The target was a PorT family protein from Bacteroidales.

Target sequence: MKRYILLLALLPLIAVNAFSQNEKSLYLGLYASPNVMWLHSNNNSVEPTQSKLGFSYGLMADITLGDYYALATGLEIAQLGGKMNWTDTNGTTPTPMMANYSLKYLEIPLALKMQTAKINDMSFYGRFGGGLGVRLDAKADINANLNQTVTSDVQLLRAFFSIGGGIEYTIAYNTRLFAGIIYKSGLTNTFKQDDWSVKANALSLNVGVIF

Starting binder sequence: DEDDDKRIKVAIAKAFLEVIIGNDEDSEDVAIILAAFIALLEAVDDDDDDDDEYDEIREAAIEILEKILDD

The predicted pose of the binder on its target:
């Protein structure tokens, strides 16, 4: 099954190539992203209790739209999750539930990147937009039952909003290092449970290289 | 010197690839990123003048991907 996900992930990247213009209209990069992740509930059906540390990584593609603007996209393996409590009333006796969710997504960001002029090989950027994600894996520790596969409880697709910014530093003619902070806010429900309204959020430090 | 810039670019790319691999034990997820990266490097290389550093970065990524897939 993961082989079909690999093929599907390549299709949007091929389409981006077809729309690319010359004049160095496309910049590629790699990055790593330690993050703080958490779940947010819009109602009292579940109670988020604790954030978690995660690690994400990926490739980035900046499609230039002008001297100071780009469409920031790419492909990211994103960790999301958090801890939540609720009371299960489906059995004879109400049962307290404590869960530690670990979710993994393949995400395609779509954001507008705005960048300053370069001064002393350094520039600043801001970005905002969103993206889409496909669930790759979902695990949870639920009460005493550790590392349970819970993909059947988690929505396949997600949409998110993102905003952030950072610094790029040019170290060679075609090579920049970058570091930035990105906030992602889930727009769609993470779980299939009808009475849950839970979104997955993250605050990430993105560190990488652009070629 | 252009040769020095090329070596630095390749070394940095290899270092980031090793960090990514070392921090995700699920090799299939890393393979998705590597395959996409290799494909995009080939597409960009076709649009640019012949640039040997993209070839070396792509070859390094292919070697790493092959090791992952042999598992």

All structures, and every gain, loss or lack of change in stability described here, were computed rather than measured.

The first step, L40→V in binder helix 2, was predicted to destabilize the complex strongly. Leucine had packed against target L28 and L59, whereas valine reached only L28, and binder V44 lost its contact with target L26. The shorter, β-branched side chain probably covered this hydrophobic patch less well. The starting design remained the parent, the best design so far and the basis for the next mutation.

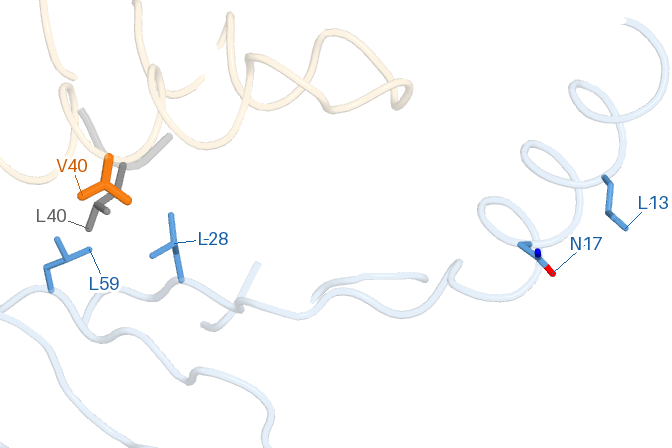
L40→V, with the old side chain in gray, the new one in orange, and target L13, N17, L28 and L59 in blue. Here and below, any dashes link polar atoms that lie close in one sampled model; the discussion ignores those that don't recur across predictions.

In helix 3, I57→W also produced a large predicted destabilization. Isoleucine had rested against target F211, but the tryptophan could not be placed reliably. Its indole ring may have been too bulky for the space, although no dependable contacts were available to support this. I57 was retained.

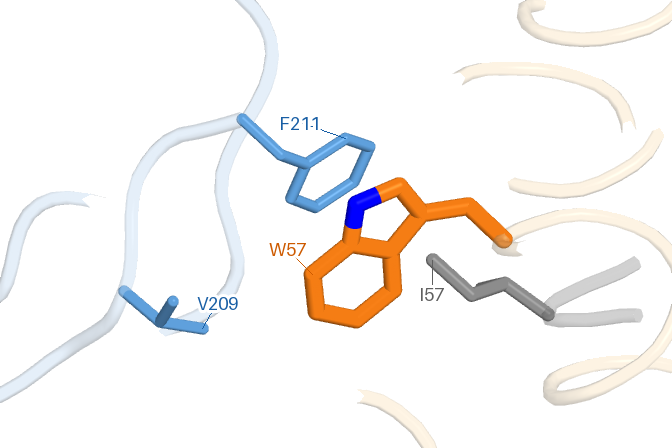
I57→W beside target V209 and F211.

K9→M, in helix 1, was predicted to destabilize the complex and was discarded. Methionine kept the lysine's contact with target F211 and added target T175, while binder I8 gained target I171. These contacts did not explain the decline, though the site may prefer a charged or polar tip.

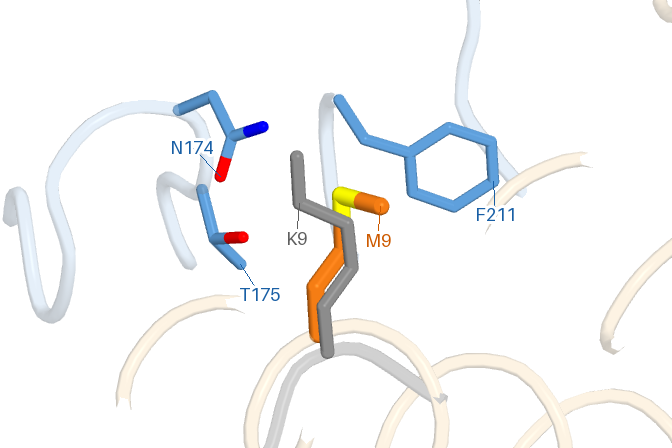
K9→M with target N174, T175 and F211.

The mutation D26→N, in the loop after helix 1, left predicted stability about the same and was not kept. Aspartate had formed a salt bridge with target K2, while the uncharged asparagine only grazed target K104. That bridge apparently contributed little.

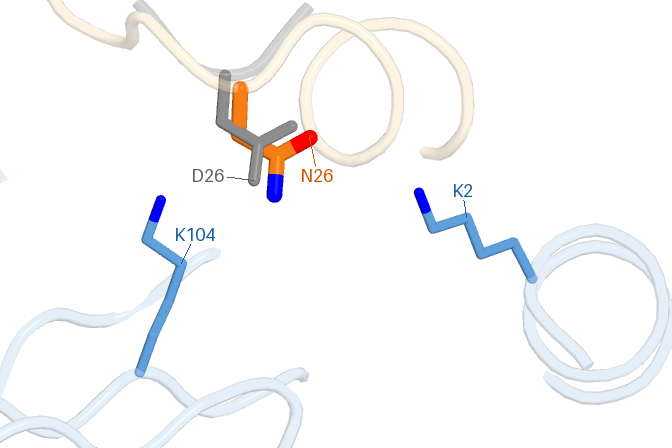
D26→N with target K2 and K104.

With I33→H in helix 2, the complex was predicted to be far less stable. Isoleucine had lain across target Y57, G58, L75 and I77, and histidine had no well-defined placement. A polar imidazole was plausibly a poor match for this largely nonpolar surface. The parent was unchanged.

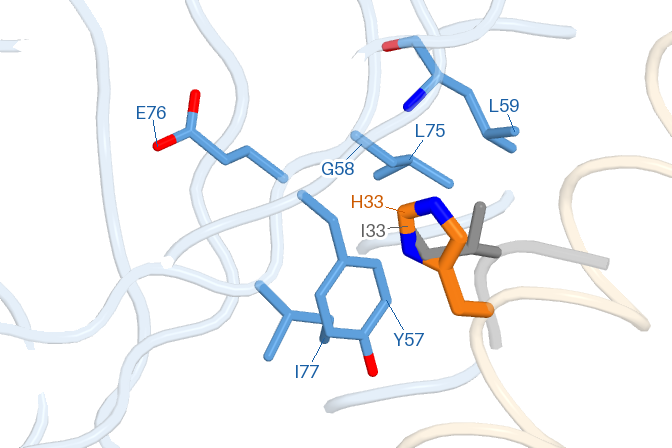
I33→H among target Y57, G58, L59, L75 and I77.

F16→M, in helix 1, was predicted to stabilize the complex. Phenylalanine had contacted target V207, G208 and V209; methionine kept V209 and reached L30 and Y31 on another strand. Binder I20 also gained target L30, and binder Y54 gained target F211. The flexible, still hydrophobic side chain may have let the helix settle more closely against the sheet. This variant became the parent.

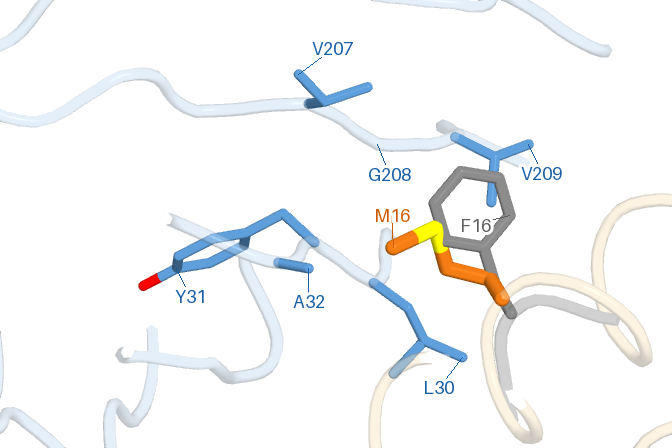
F16→M with target L30, Y31, V207, G208 and V209.

The next step, A43→S in helix 2, was predicted to be neutral and was not adopted. Neither residue held a persistent contact with the target, which probably explained why a small polar group was tolerated. Binder Y54 lost target F211 at no evident cost.

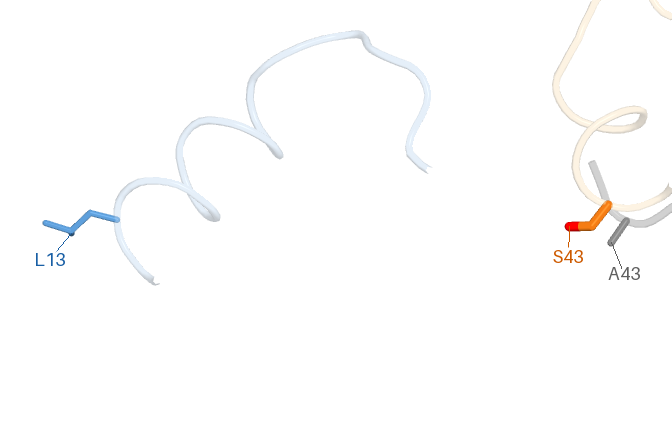
A43→S near target L13.

For I20→N in helix 1, the prediction was a strong destabilization. Isoleucine had packed against target L30 and Y57. Asparagine retained only Y57, and the backbone hydrogen bond from binder V30 to that tyrosine disappeared. New contacts from binder E2 and Y54 did not compensate, suggesting that a polar amide could not replace the hydrophobic packing here. I20 was kept.

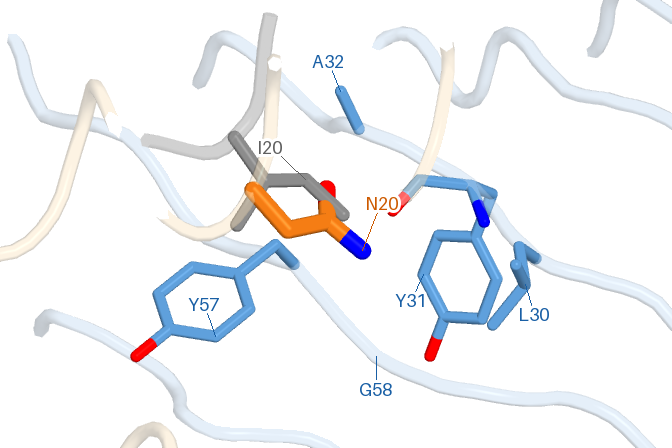
I20→N with target L30, Y31, A32, Y57 and G58.

I33→F and V44→K, made together in helix 2, were predicted to stabilize the complex. Phenylalanine kept target Y57, G58 and L59, gave up L75, E76 and I77, and gained L30. Lysine preserved the valine's packing against target L28 and replaced its packing against L26 with a hydrogen bond to that residue's backbone, a dual role suited to a long aliphatic chain ending in an amine. Binder V30 meanwhile lost its contacts with target Y57. Neither mutation was tested alone, so the gain could not be assigned to either, and both passed into the new parent.

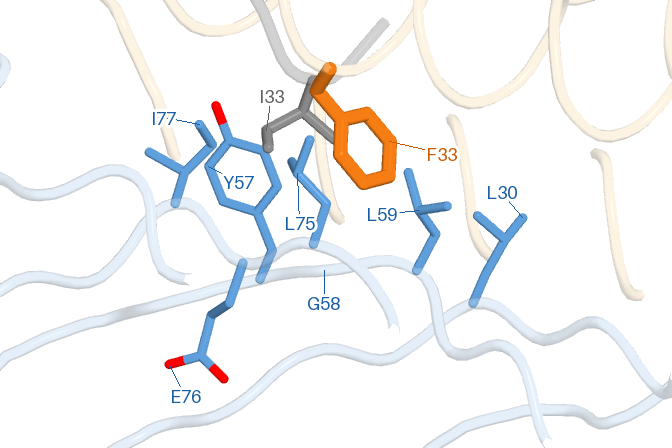
I33→F among target L30, Y57, G58, L59, L75 and I77.

D24→A, in the loop after helix 1, increased the predicted stability of the complex. Aspartate had made a hydrogen bond to target Y57 and a salt bridge with target K104; alanine lost both and kept only the packing against Y57. The contacts alone did not account for the gain. One possibility was that stripping water from the carboxylate cost more than its polar interactions returned. The mutation was carried forward.

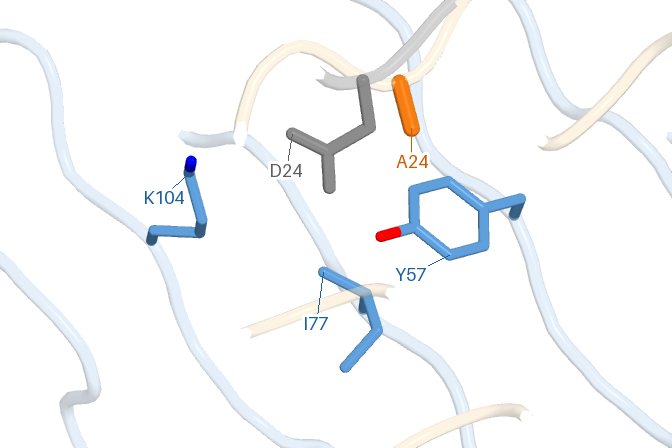
D24→A with target Y57, I77 and K104.

In helix 1, I8→K had no appreciable predicted effect. Isoleucine had touched target I171 and A172, and lysine kept only A172, while binder K9 lost target N174. These contacts appeared dispensable, and the parent stayed as it was.

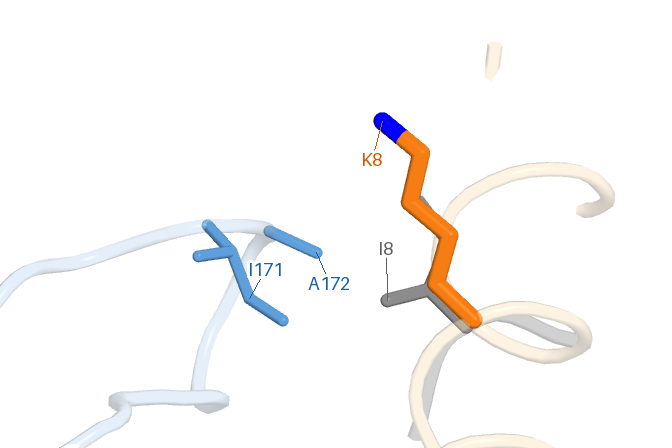
I8→K beside target I171 and A172.

Y54→L, in helix 3, was predicted neither to stabilize nor to destabilize the complex. Both side chains packed against target F211, so the aromatic ring and hydroxyl seemed unnecessary for that contact. Contacts elsewhere with target K2, L6 and L13 were lost without a clear penalty. The parent kept its tyrosine.

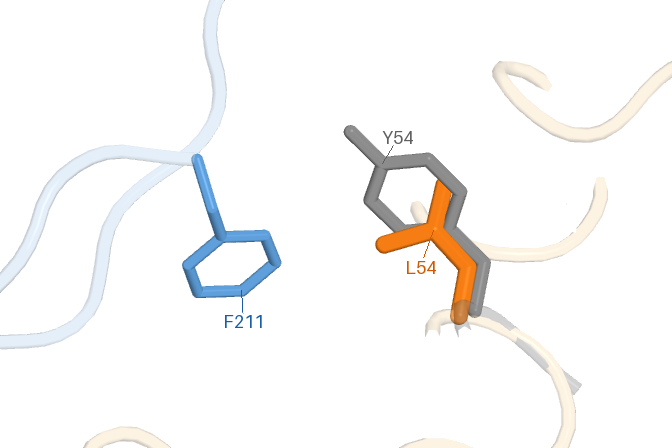
Y54→L beside target F211.

After I32→F in helix 2, predicted stability was essentially that of the parent. The larger ring exchanged the isoleucine's contact with target L6 for target L8, L75 and L106. Elsewhere, a salt bridge formed between binder D26 and target K104, while one between binder E28 and target K2 was lost. Gains and losses may have balanced, and the mutation was set aside.

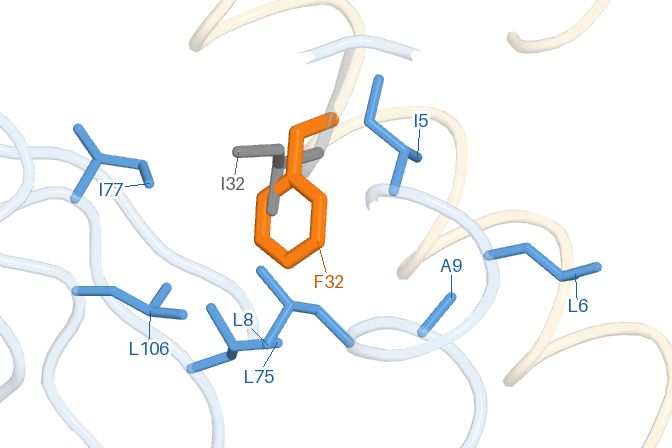
I32→F with target L6, L8, L75 and L106.

Combining I8→K in helix 1 with E28→D in helix 2 was also neutral in the prediction. Lysine again kept target A172 but not I171, and the shorter aspartate lost the glutamate's salt bridge to target K2 without finding a lasting partner. As with binder D26, pairing with K2 seemed to matter little. Neither mutation was retained.

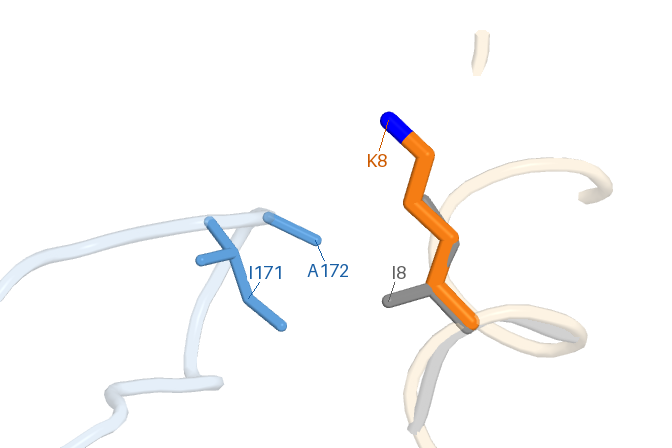
I8→K with target I171 and A172.

L41→I, in helix 2, made little difference to predicted stability. Leucine had only brushed target L28 and F211, whereas isoleucine packed against both, and binder I32 lost target L6. The closer local contact brought no net benefit, so L41 stayed.

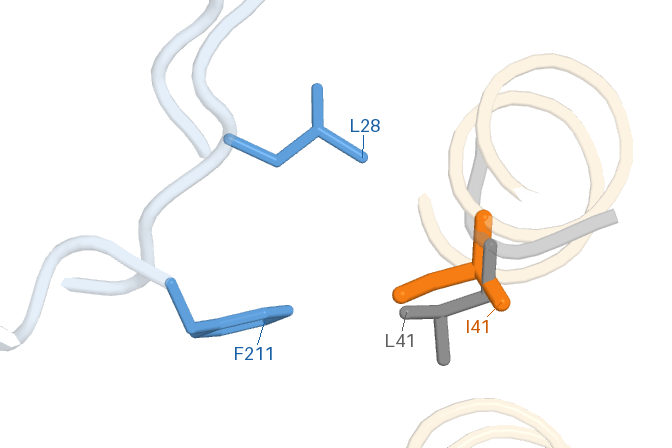
L41→I with target L28 and F211.

The helix 2 pair I32→F and L40→A was predicted to leave the complex about as stable as before. Phenylalanine contacted target I5 and L106 in place of L6, while alanine kept target L28 but lost L13 and L59. This contrasted with the large penalty for valine at position 40. The phenylalanine or the mutations acquired since then may have compensated, or alanine may have suited the helix better than valine; the step did not separate these explanations. The pair was not carried forward.

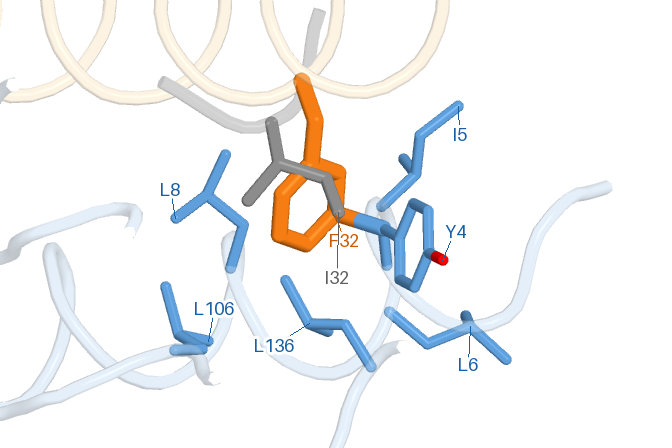
I32→F with target I5, L6, L8 and L106.

D46→S, in helix 2, caused no notable change in predicted stability and was not kept. Neither side chain engaged the target consistently, so the charge here was probably unimportant. Binder I32 again lost target L6.

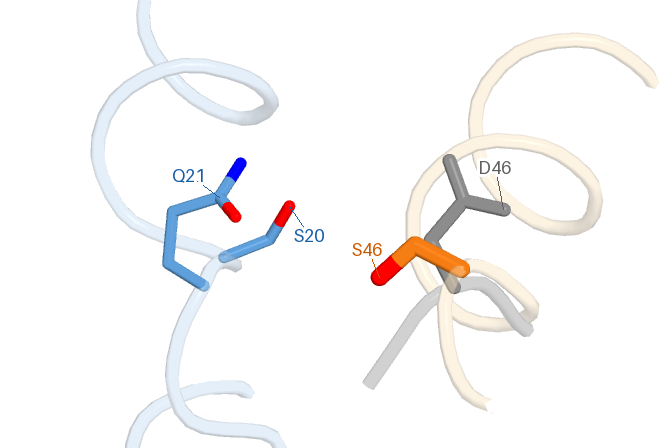
D46→S near target S20 and Q21.

With K9→R in helix 1, the complex was predicted to be about as stable as with the parent, which was retained. Lysine had packed against target N174 and F211. Arginine kept F211 and formed hydrogen bonds to target T175 and the backbone of Y173, while binder I8 lost target I171. Taken with the methionine result, this suggested a preference for a long, positively charged side chain, with no further reward for the added hydrogen bonds.

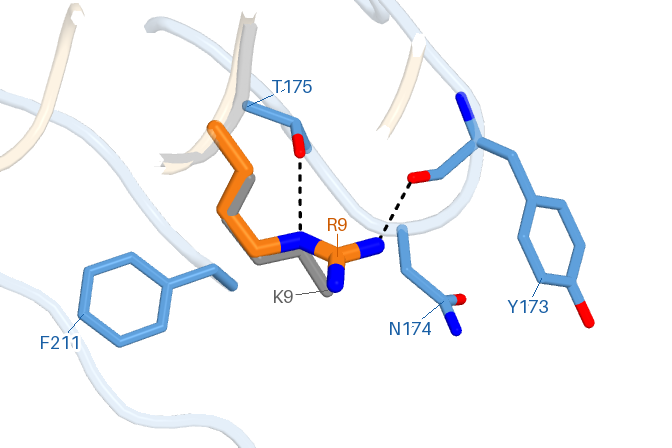
K9→R with target Y173, N174, T175 and F211.

The best design overall carried F16→M, D24→A, I33→F and V44→K. Its complex was predicted to be far more stable than that of the starting design, and its interface was modelled with confidence.

Final binder sequence: DEDDDKRIKVAIAKAMLEVIIGNAEDSEDVAIFLAAFIALLEAKDDDDDDDDEYDEIREAAIEILEKILDD

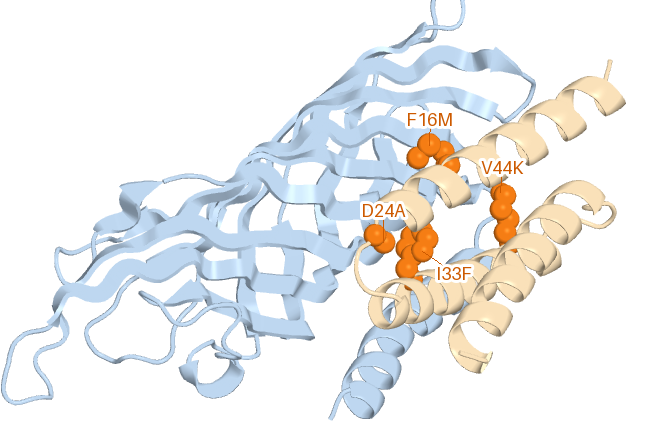
The whole final complex, with the target in pale blue, the binder in pale orange and the side chains that differ from the start as orange spheres.

Overall, the predictions favored a binder that laid hydrophobic side chains across the target's strands, particularly L28, L30, Y57, L59, V209 and F211. On the binder, this meant a flexible methionine at 16, isoleucine at 20 and 57, and a large nonpolar residue at 33, alongside F37 and L40. Phenylalanine at 33 and lysine at 44 were favored as a pair. Alanine was preferred to aspartate at 24, next to target Y57, and lysine or arginine to methionine at 9.

The changes to avoid were polar residues at binder positions 20 and 33, tryptophan at 57 and, at least in the starting design, valine at 40. Positions 8, 26, 28, 32, 41, 43, 46 and 54 tolerated the substitutions tried. Salt bridges to target K2 and packing against target L6 appeared expendable, and the predictions generally favored a close nonpolar fit to the sheet over additional polar contacts.